# Mutating a nanobody against BrxF

The target is BrxF, a P-loop-containing protein of the BREX-3 system from Clostridium, possibly a single domain of it: MTDAVAAAKSKRNKLIIVNTKKVAFEKAIAAIGLDCINLNLLLSEKLLEIPVSKRSRSVDSFIKDLIKSNNMNTLALSNYELLFLPELKQDPMRLFEDLSKERVILIVWEGRYENNSLYYAEPWHREYREYKDLDAIIVQGNI

The starting nanobody, numbered sequentially along its chain, is: EVQLVESGGGLVQAGGSLRLSCVASGIIDSISKMAWYRQPPGNERDWVATILRALIFYADSVKGRFTVSRDNAKNTLYLQMNSLEPEDTATYYCWDSSNYIWGQGTLVTVSS

Co-folded model of the target and the binder:
Amino acid sequence: MTDAVAAAKSKRNKLIIVNTKKVAFEKAIAAIGLDCINLNLLLSEKLLEIPVSKRSRSVDSFIKDLIKSNNMNTLALSNYELLFLPELKQDPMRLFEDLSKERVILIVWEGRYENNSLYYAEPWHREYREYKDLDAIIVQGNI
Amino acid sequence: EVQLVESGGGLVQAGGSLRLSCVASGIIDSISKMAWYRQPPGNERDWVATILRALIFYADSVKGRFTVSRDNAKNTLYLQMNSLEPEDTATYYCWDSSNYIWGQGTLVTVSS
Repeated sequence: MTDAVAAAKSKRNKLIIVNTKKVAFEKAIAAIGLDCINLNLLLSEKLLEIPVSKRSRSVDSFIKDLIKSNNMNTLALSNYELLFLPELKQDPMRLFEDLSKERVILIVWEGRYENNSLYYAEPWHREYREYKDLDAIIVQGNI
Repeated sequence: EVQLVESGGGLVQAGGSLRLSCVASGIIDSISKMAWYRQPPGNERDWVATILRALIFYADSVKGRFTVSRDNAKNTLYLQMNSLEPEDTATYYCWDSSNYIWGQGTLVTVSS
């Protein structure tokens, strides 16, 4: 993980995707002294404060404000499944790529990674996403 | 390993009510995104409702008739179904997106 962070600093999109279980990711992040931001928790708190009709338009600014309020050069994000809700009208990976232009961003990916593609949910599922050939560093296995 | 077990299904007359339960064998985090889906006979699984904390979303076909809730102390997700219609006949599944797991389902049959 430390090697991946160092390698990411030289890229335009400083995104690292760690394909592992959430518990293992959180332990590894804590071991290297990084904070792990829980987006489901923090974003849901913000969204509950505004009318339903404004929620999808507000997500991007809420996340950017949450990230901006953290002063660390490298951030880890977890519990972001809220972003896959069709009602919020977000593209989670594009959002993470954009955030990673200024800081190293690590995310945990518990879904499938096959043939250089990330998969969320099943093809028939309303939240299905497929991300092919992402400009990101992929870390697999035990960490 | 976390397992989800649905219960509360059965045969009910149109206009009736049922309450489904989904009990997890492990701990469900209060911020886990959970959902109810249903699979009518011979059809694909359809979305019913999603809950994350107090954020709740319903399919248009069940709004006002179904209510989803969660009791984190009991590791249980509920679906209260009122004003049941024959079109609600399906196997009902709970889903935990955080652990990528499905329950085995509980059958609801609504007779006319």

All structures and outcomes here are computational predictions, with no experiments behind them.

## A54->R

The first mutation is A54->R in the binder's CDR2, where alanine rests against L48 on a target helix. Predicted affinity goes up, and this variant becomes the running best.

R54 touches the same leucine. Its long stem may cover L48 better than a methyl group can, and its positive charge may suit the target's nearby E45, although this model shows no salt bridge between them.

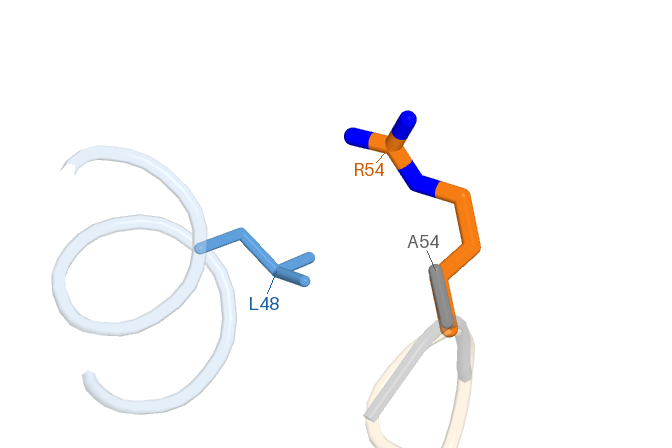
A54->R beside the target's L48, with the old side chain in gray, the new one in orange and target residues in blue. Each close-up shows one of several predicted models, with close polar atoms joined by dashes; the text follows the consensus of the predictions, so the two can differ.

## R53->I

Next door in CDR2, R53 lies against the target's L41, hydrogen bonds to S44 and forms a salt bridge with E45. If R53->I is tested, it should come out behind the running best.

Isoleucine touches only the target's N40, and the binder's I31 loses its hold on N40, L41 and N79. A hydrocarbon side chain cannot replace arginine's polar bonds, which probably explains the drop.

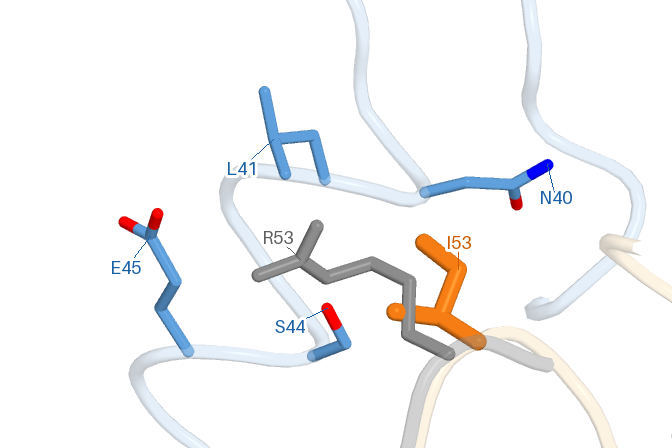
R53->I with the target's N40, L41, S44 and E45.

## R53->S

R53->S puts a small polar residue in place of the arginine that spans the target's L41, S44 and E45. In terms of binding, this presumably makes the nanobody inferior to the running best.

Serine keeps the hydrogen bond to S44 but loses L41 and E45, and the binder's I31 and K33 each give up a hydrogen bond. Both replacements suggest that this position needs arginine's reach and charge.

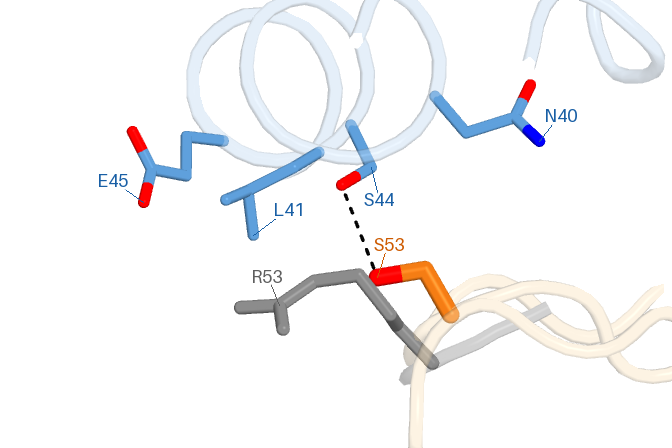
R53->S with the target's N40, L41, S44 and E45.

## S98->A

In the binder's CDR3, S98 only grazes the target's E81 and E110. S98->A leaves the predicted hold on the target about as it was, so serine stays.

Alanine is just as peripheral, suggesting that the hydroxyl contributes little.

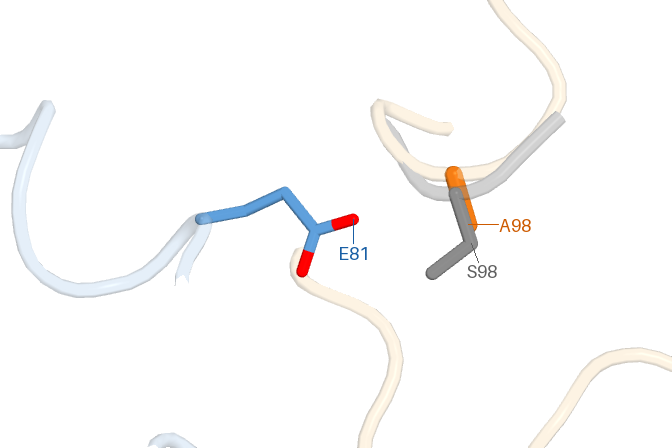
S98->A near the target's E81.

## F57->L

F57->L changes a CDR2 residue that sits against the target's L85 and E87. Computed affinity rises, and L57 joins R54 in the running best.

Leucine keeps both contacts. Elsewhere, the binder's K33 picks up the target's L82 and W95 picks up E127, while a few CDR2 contacts fade, including the hydrogen bond from R53 to the target's S44. A smaller hydrophobic side chain may let the surfaces settle together, though this mixed exchange offers no clear explanation.

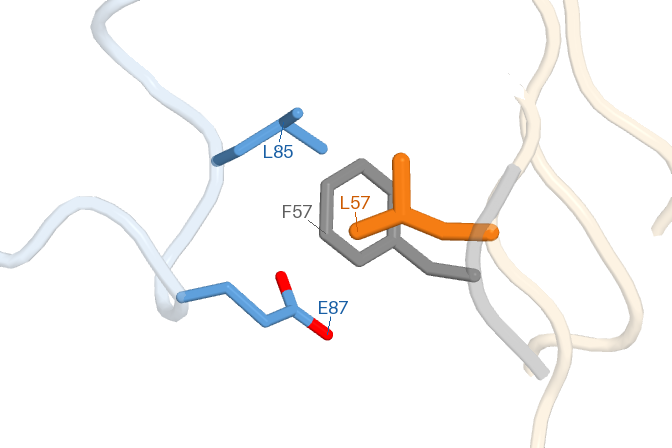
F57->L with the target's L85 and E87.

## K33->L

K33, in CDR1, hydrogen bonds to the backbone of the target's E81, lies along E81, L82 and L85, and forms a salt bridge with E127. In a binding test, K33->L would be expected to trail the running best.

Leucine retains only L82. The nanobody shifts, making new framework contacts with the target's W124 and H125 while losing the hydrogen bonds made by its own I31 and Y37. Lysine's charged tip seems to help fix the binder's position.

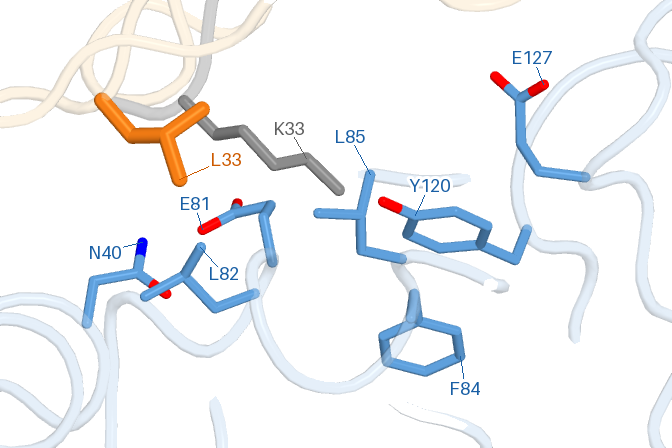
K33->L among the target's E81, L82, L85, Y120 and E127.

## L52->S and L55->F

Both mutations fall in CDR2, where L52 touches the target's N40 and L82, and L55 nestles among S44, L47 and L82. Together they are predicted to make a far inferior binder to the running best.

The model finds no reliable placement for this variant. Serine may strip away hydrophobic cover, or phenylalanine may crowd the helix, but the pair cannot tell us which matters.

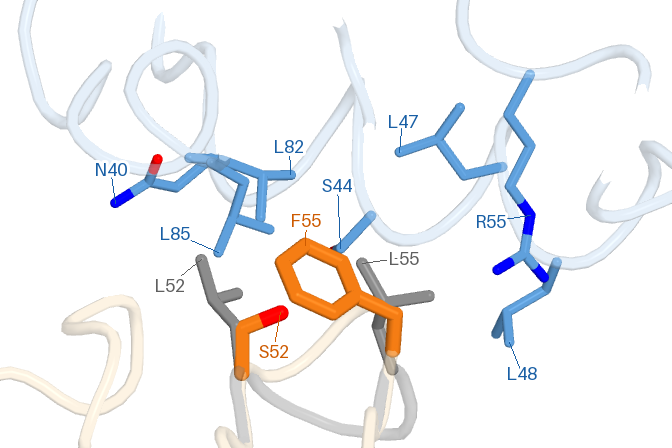
L52->S and L55->F laid onto the earlier design's pose, with the target's N40, S44, L47, L48 and L82.

## I31->H and S97->N

In CDR1, I31 touches the target's L41 and N79 and makes a backbone hydrogen bond to N40. In CDR3, S97 sits against the target's E81. I31->H with S97->N leaves the modelled grip much looser than that of the running best.

N97 keeps E81 and adds a hydrogen bond to the target's Y120, but H31 has no lasting contact. Losing the CDR1 foothold could be the cause, as could the extra bulk at 97.

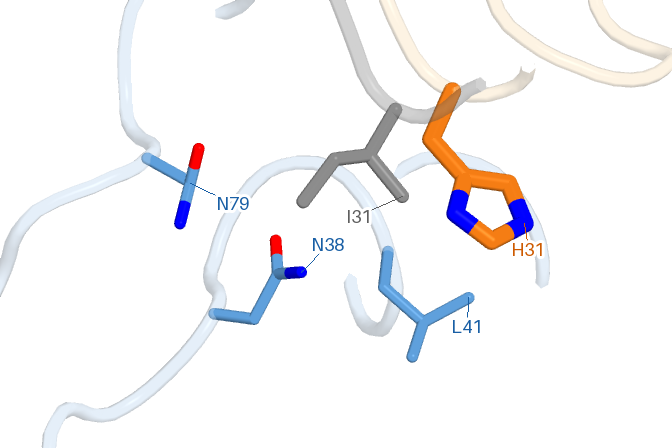
I31->H beside the target's N38, L41 and N79.

## K33->Y

K33->Y places an aromatic ring where lysine bonds to the target's E81 backbone and E127 and touches L82 and L85. Predicted affinity drops sharply.

Tyrosine still touches E81 and L82 but makes neither polar bond. The binder's Y37 switches its hydrogen bond from the target's H125 to E127, and I31 lets go of N40. As with leucine, a neutral side chain seems a poor substitute in this acidic spot.

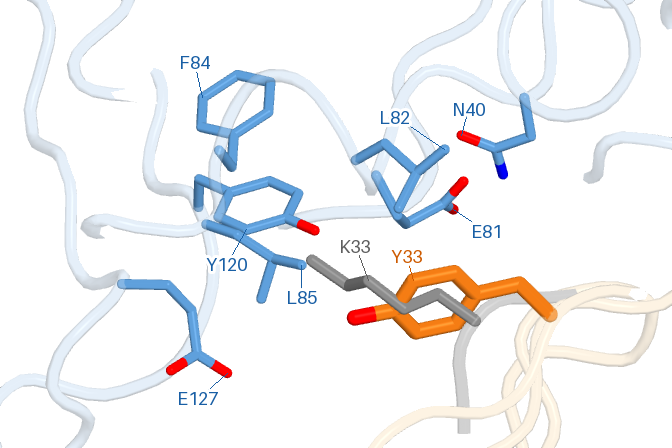
K33->Y among the target's E81, L82, L85, Y120 and E127.

## R54->A

In the current running best, R54 touches the target's L48 and also forms a salt bridge with E45. If R54->A is tested, restoring the starting residue, it should come out far behind.

Alanine hardly reaches L48 and cannot pair with E45. This supports the idea that arginine offers both a hydrophobic stem and a useful charge.

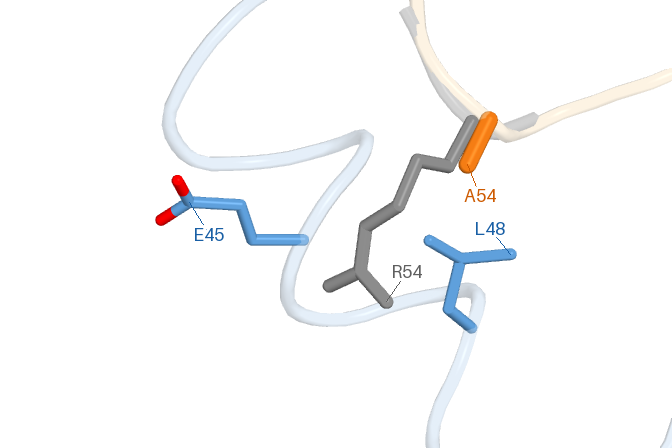
R54->A with the target's E45 and L48.

## Y100->T

Y100, in CDR3, touches the target's E110, G111 and Y120 in the starting design, but has no stable partner in the running best. For binding, Y100->T presumably puts the nanobody on par with the running best, and it is not carried forward.

T100 and the binder's W95 both gain contact with the target's Y120, while I31 loses L41. The tyrosine ring appears dispensable.

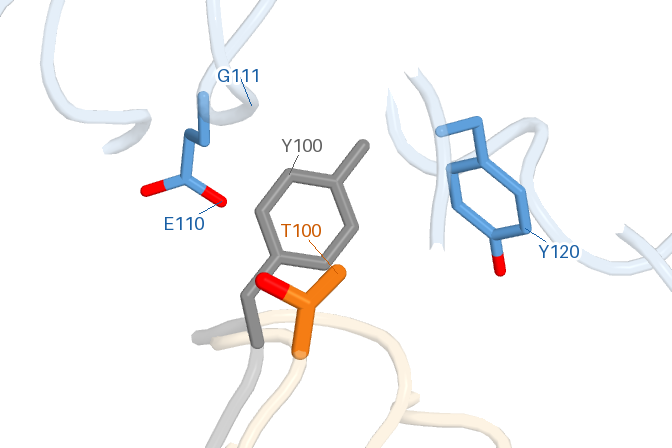
Y100->T near the target's E110, G111 and Y120.

## L52->N

L52->N puts a polar amide of similar size where the binder's leucine meets the target's N40 and L82. It leaves the predicted hold much looser.

Asparagine finds no consistent partner, and the binder's I31 and K33 lose contacts too. Burying an amide against L82 without a hydrogen bond to compensate is probably costly.

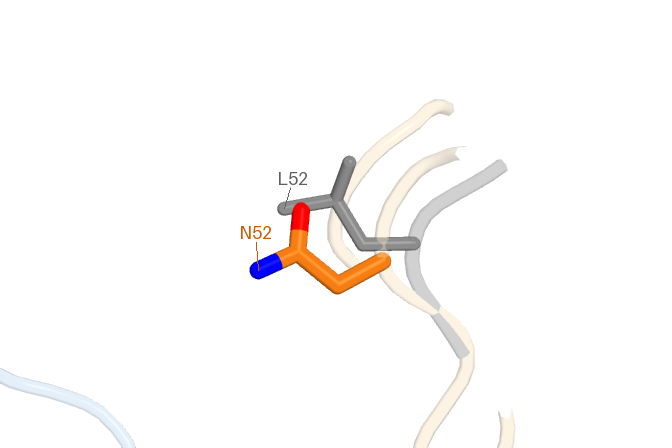
L52->N with the old binder laid onto the new pose, where no target residue is close enough to be drawn.

## L52->H

L52->H swaps the same leucine, against the target's N40 and L82, for a polar ring. Computed affinity falls relative to the running best.

Histidine keeps both contacts and hydrogen bonds to the target's S44, which may be why it costs less than asparagine. However, the binder's I31 loses N40, L41 and N79, so the ring may be accommodated at CDR1's expense.

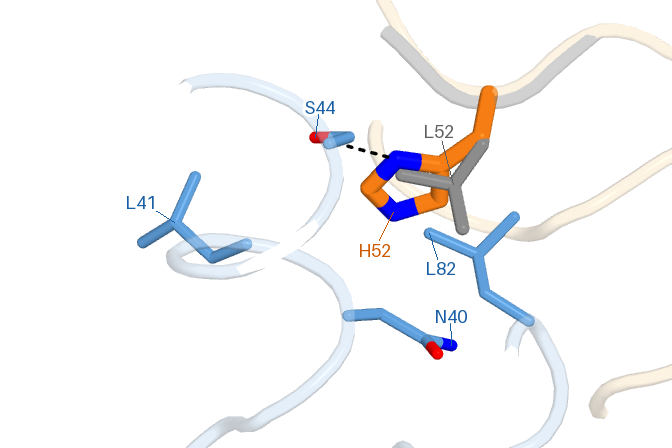
L52->H with the target's N40, L41, S44 and L82.

## I31->Y

I31->Y enlarges the CDR1 residue that touches the target's L41 and N79 and bonds through its backbone to N40. If tested, it should finish level with the running best, so isoleucine stays.

Tyrosine trades L41 for the target's N38 while keeping N79 and the backbone bond. The position seems to tolerate a larger side chain when that bond survives.

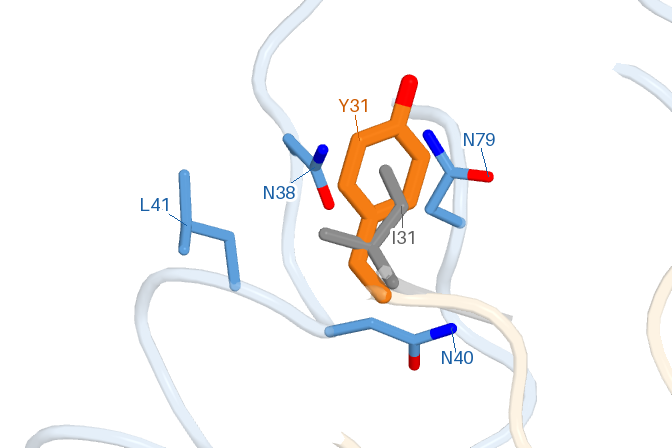
I31->Y with the target's N38, N40, L41 and N79.

## S97->M and Y100->M

These CDR3 mutations replace S97, which rests against the target's E81, and Y100, which has no regular contact. The double methionine variant is expected to bind far worse than the running best.

No dependable docked structure emerges. Since position 100 accepts threonine, crowding at 97 is the likelier cause, though this variant does not isolate it.

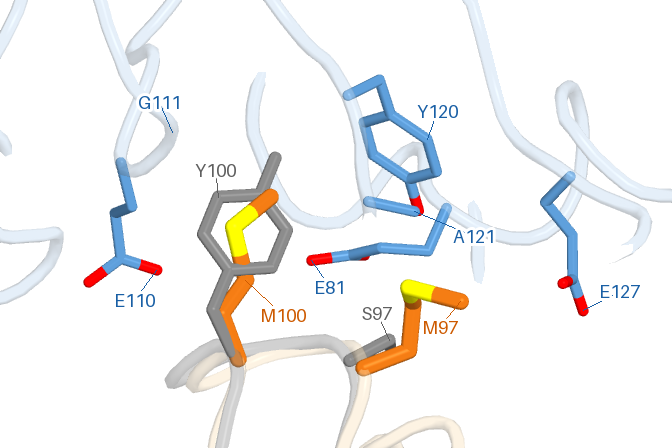
S97->M and Y100->M near the target's E81, E110, G111, Y120, A121 and E127.

## L52->V and Y100->L

L52->V shortens the CDR2 side chain against the target's N40 and L82, while Y100->L replaces the unengaged CDR3 tyrosine. The pair leaves the predicted hold tighter, and both mutations enter the running best.

V52 keeps N40 and L82 and adds the target's S44, while L100 reaches Y120. The binder's T50 and L55 regain the target's L85 and L48 respectively, although K33 loses L82 and L85. Compact hydrophobic residues may seat both loops better, but neither mutation can claim the gain alone.

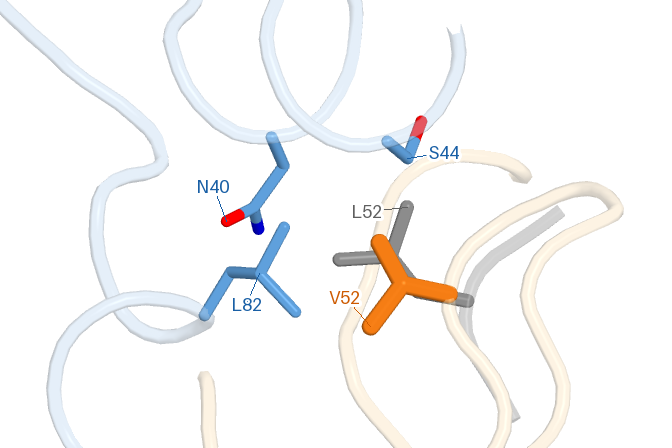
L52->V with the target's N40, S44 and L82.

## S97->Y

S97->Y puts a large ring where the binder's serine touches the target's E81. Predicted affinity falls steeply.

The model can no longer place the nanobody with any certainty. This mutation stands alone, so it strengthens the suspicion that position 97 has little spare room.

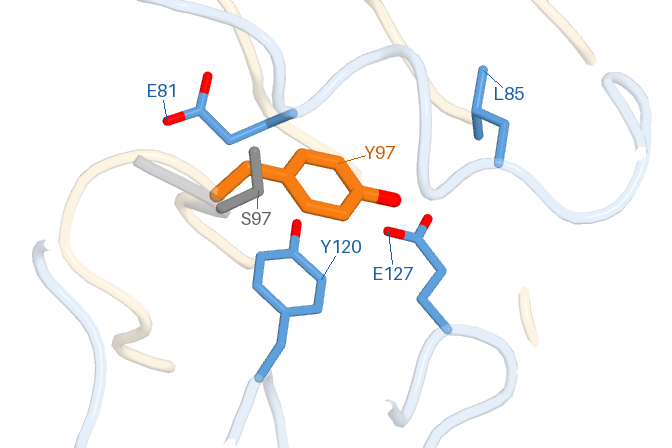
S97->Y laid onto the earlier design's pose, with the target's E81, L85, Y120 and E127.

## T50->V

In CDR2, T50 leans on the target's L85, and T50->V exchanges its hydroxyl for a methyl group. If tested, this variant should land far behind the running best.

It yields no trustworthy binding pose. The contacts do not explain this, since valine should suit a leucine neighbor. The hydroxyl may support the nanobody's own structure.

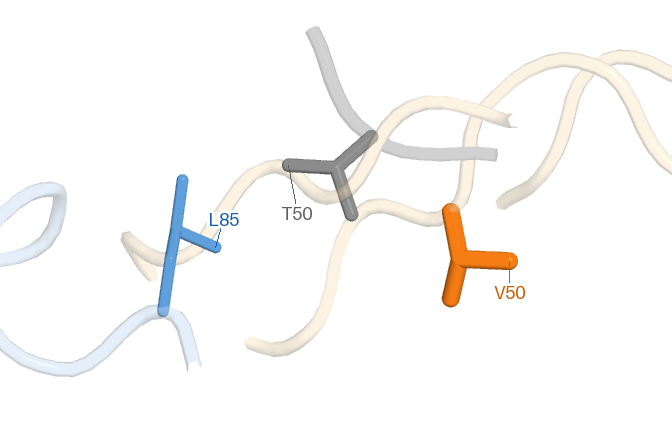
T50->V beside the target's L85.

## The final design

The best design overall carries L52->V, A54->R, F57->L and Y100->L. It has a confidently modelled interface and is predicted to bind far better than the starting nanobody.

Its sequence is: EVQLVESGGGLVQAGGSLRLSCVASGIIDSISKMAWYRQPPGNERDWVATIVRRLILYADSVKGRFTVSRDNAKNTLYLQMNSLEPEDTATYYCWDSSNLIWGQGTLVTVSS

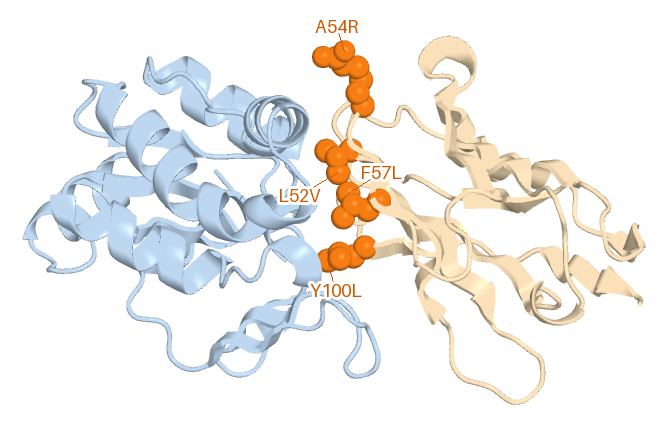
The final complex, with the target in pale blue, the binder in pale orange and the side chains that differ from the start as orange spheres.

## What BrxF wants from a binder

The predictions favor long, positively charged side chains facing the target's acidic residues. The binder's K33 bonds to the E81 backbone, Y120 and E127, while R53 and R54 pair with the target's E45 and lay their stems against L41 and L48. Every neutral replacement tried at these positions lowers predicted affinity.

Around the target's L47, L82 and L85, the models favor modest hydrophobic residues: valine or leucine at binder position 52 and leucine at 55 and 57, with threonine retained at 50. Binder position 31 can be isoleucine or tyrosine, both of which preserve the backbone bond to the target's N40.

The binder's Y37, R45, W47, W95 and W102, mostly framework residues, cover the target loop around W124, H125 and R126. None is mutated here, so their importance is inferred from contacts alone. Binder positions 98 and 100 look more forgiving, with L100 resting against the target's Y120.

The predictions argue against removing the charges at binder positions 33, 53 and 54, making 52 polar, enlarging S97 or replacing T50 with valine. They also discourage trusting a new hydrogen bond on its own, since the variants carrying H52 and N97 each gain one and still lose predicted affinity.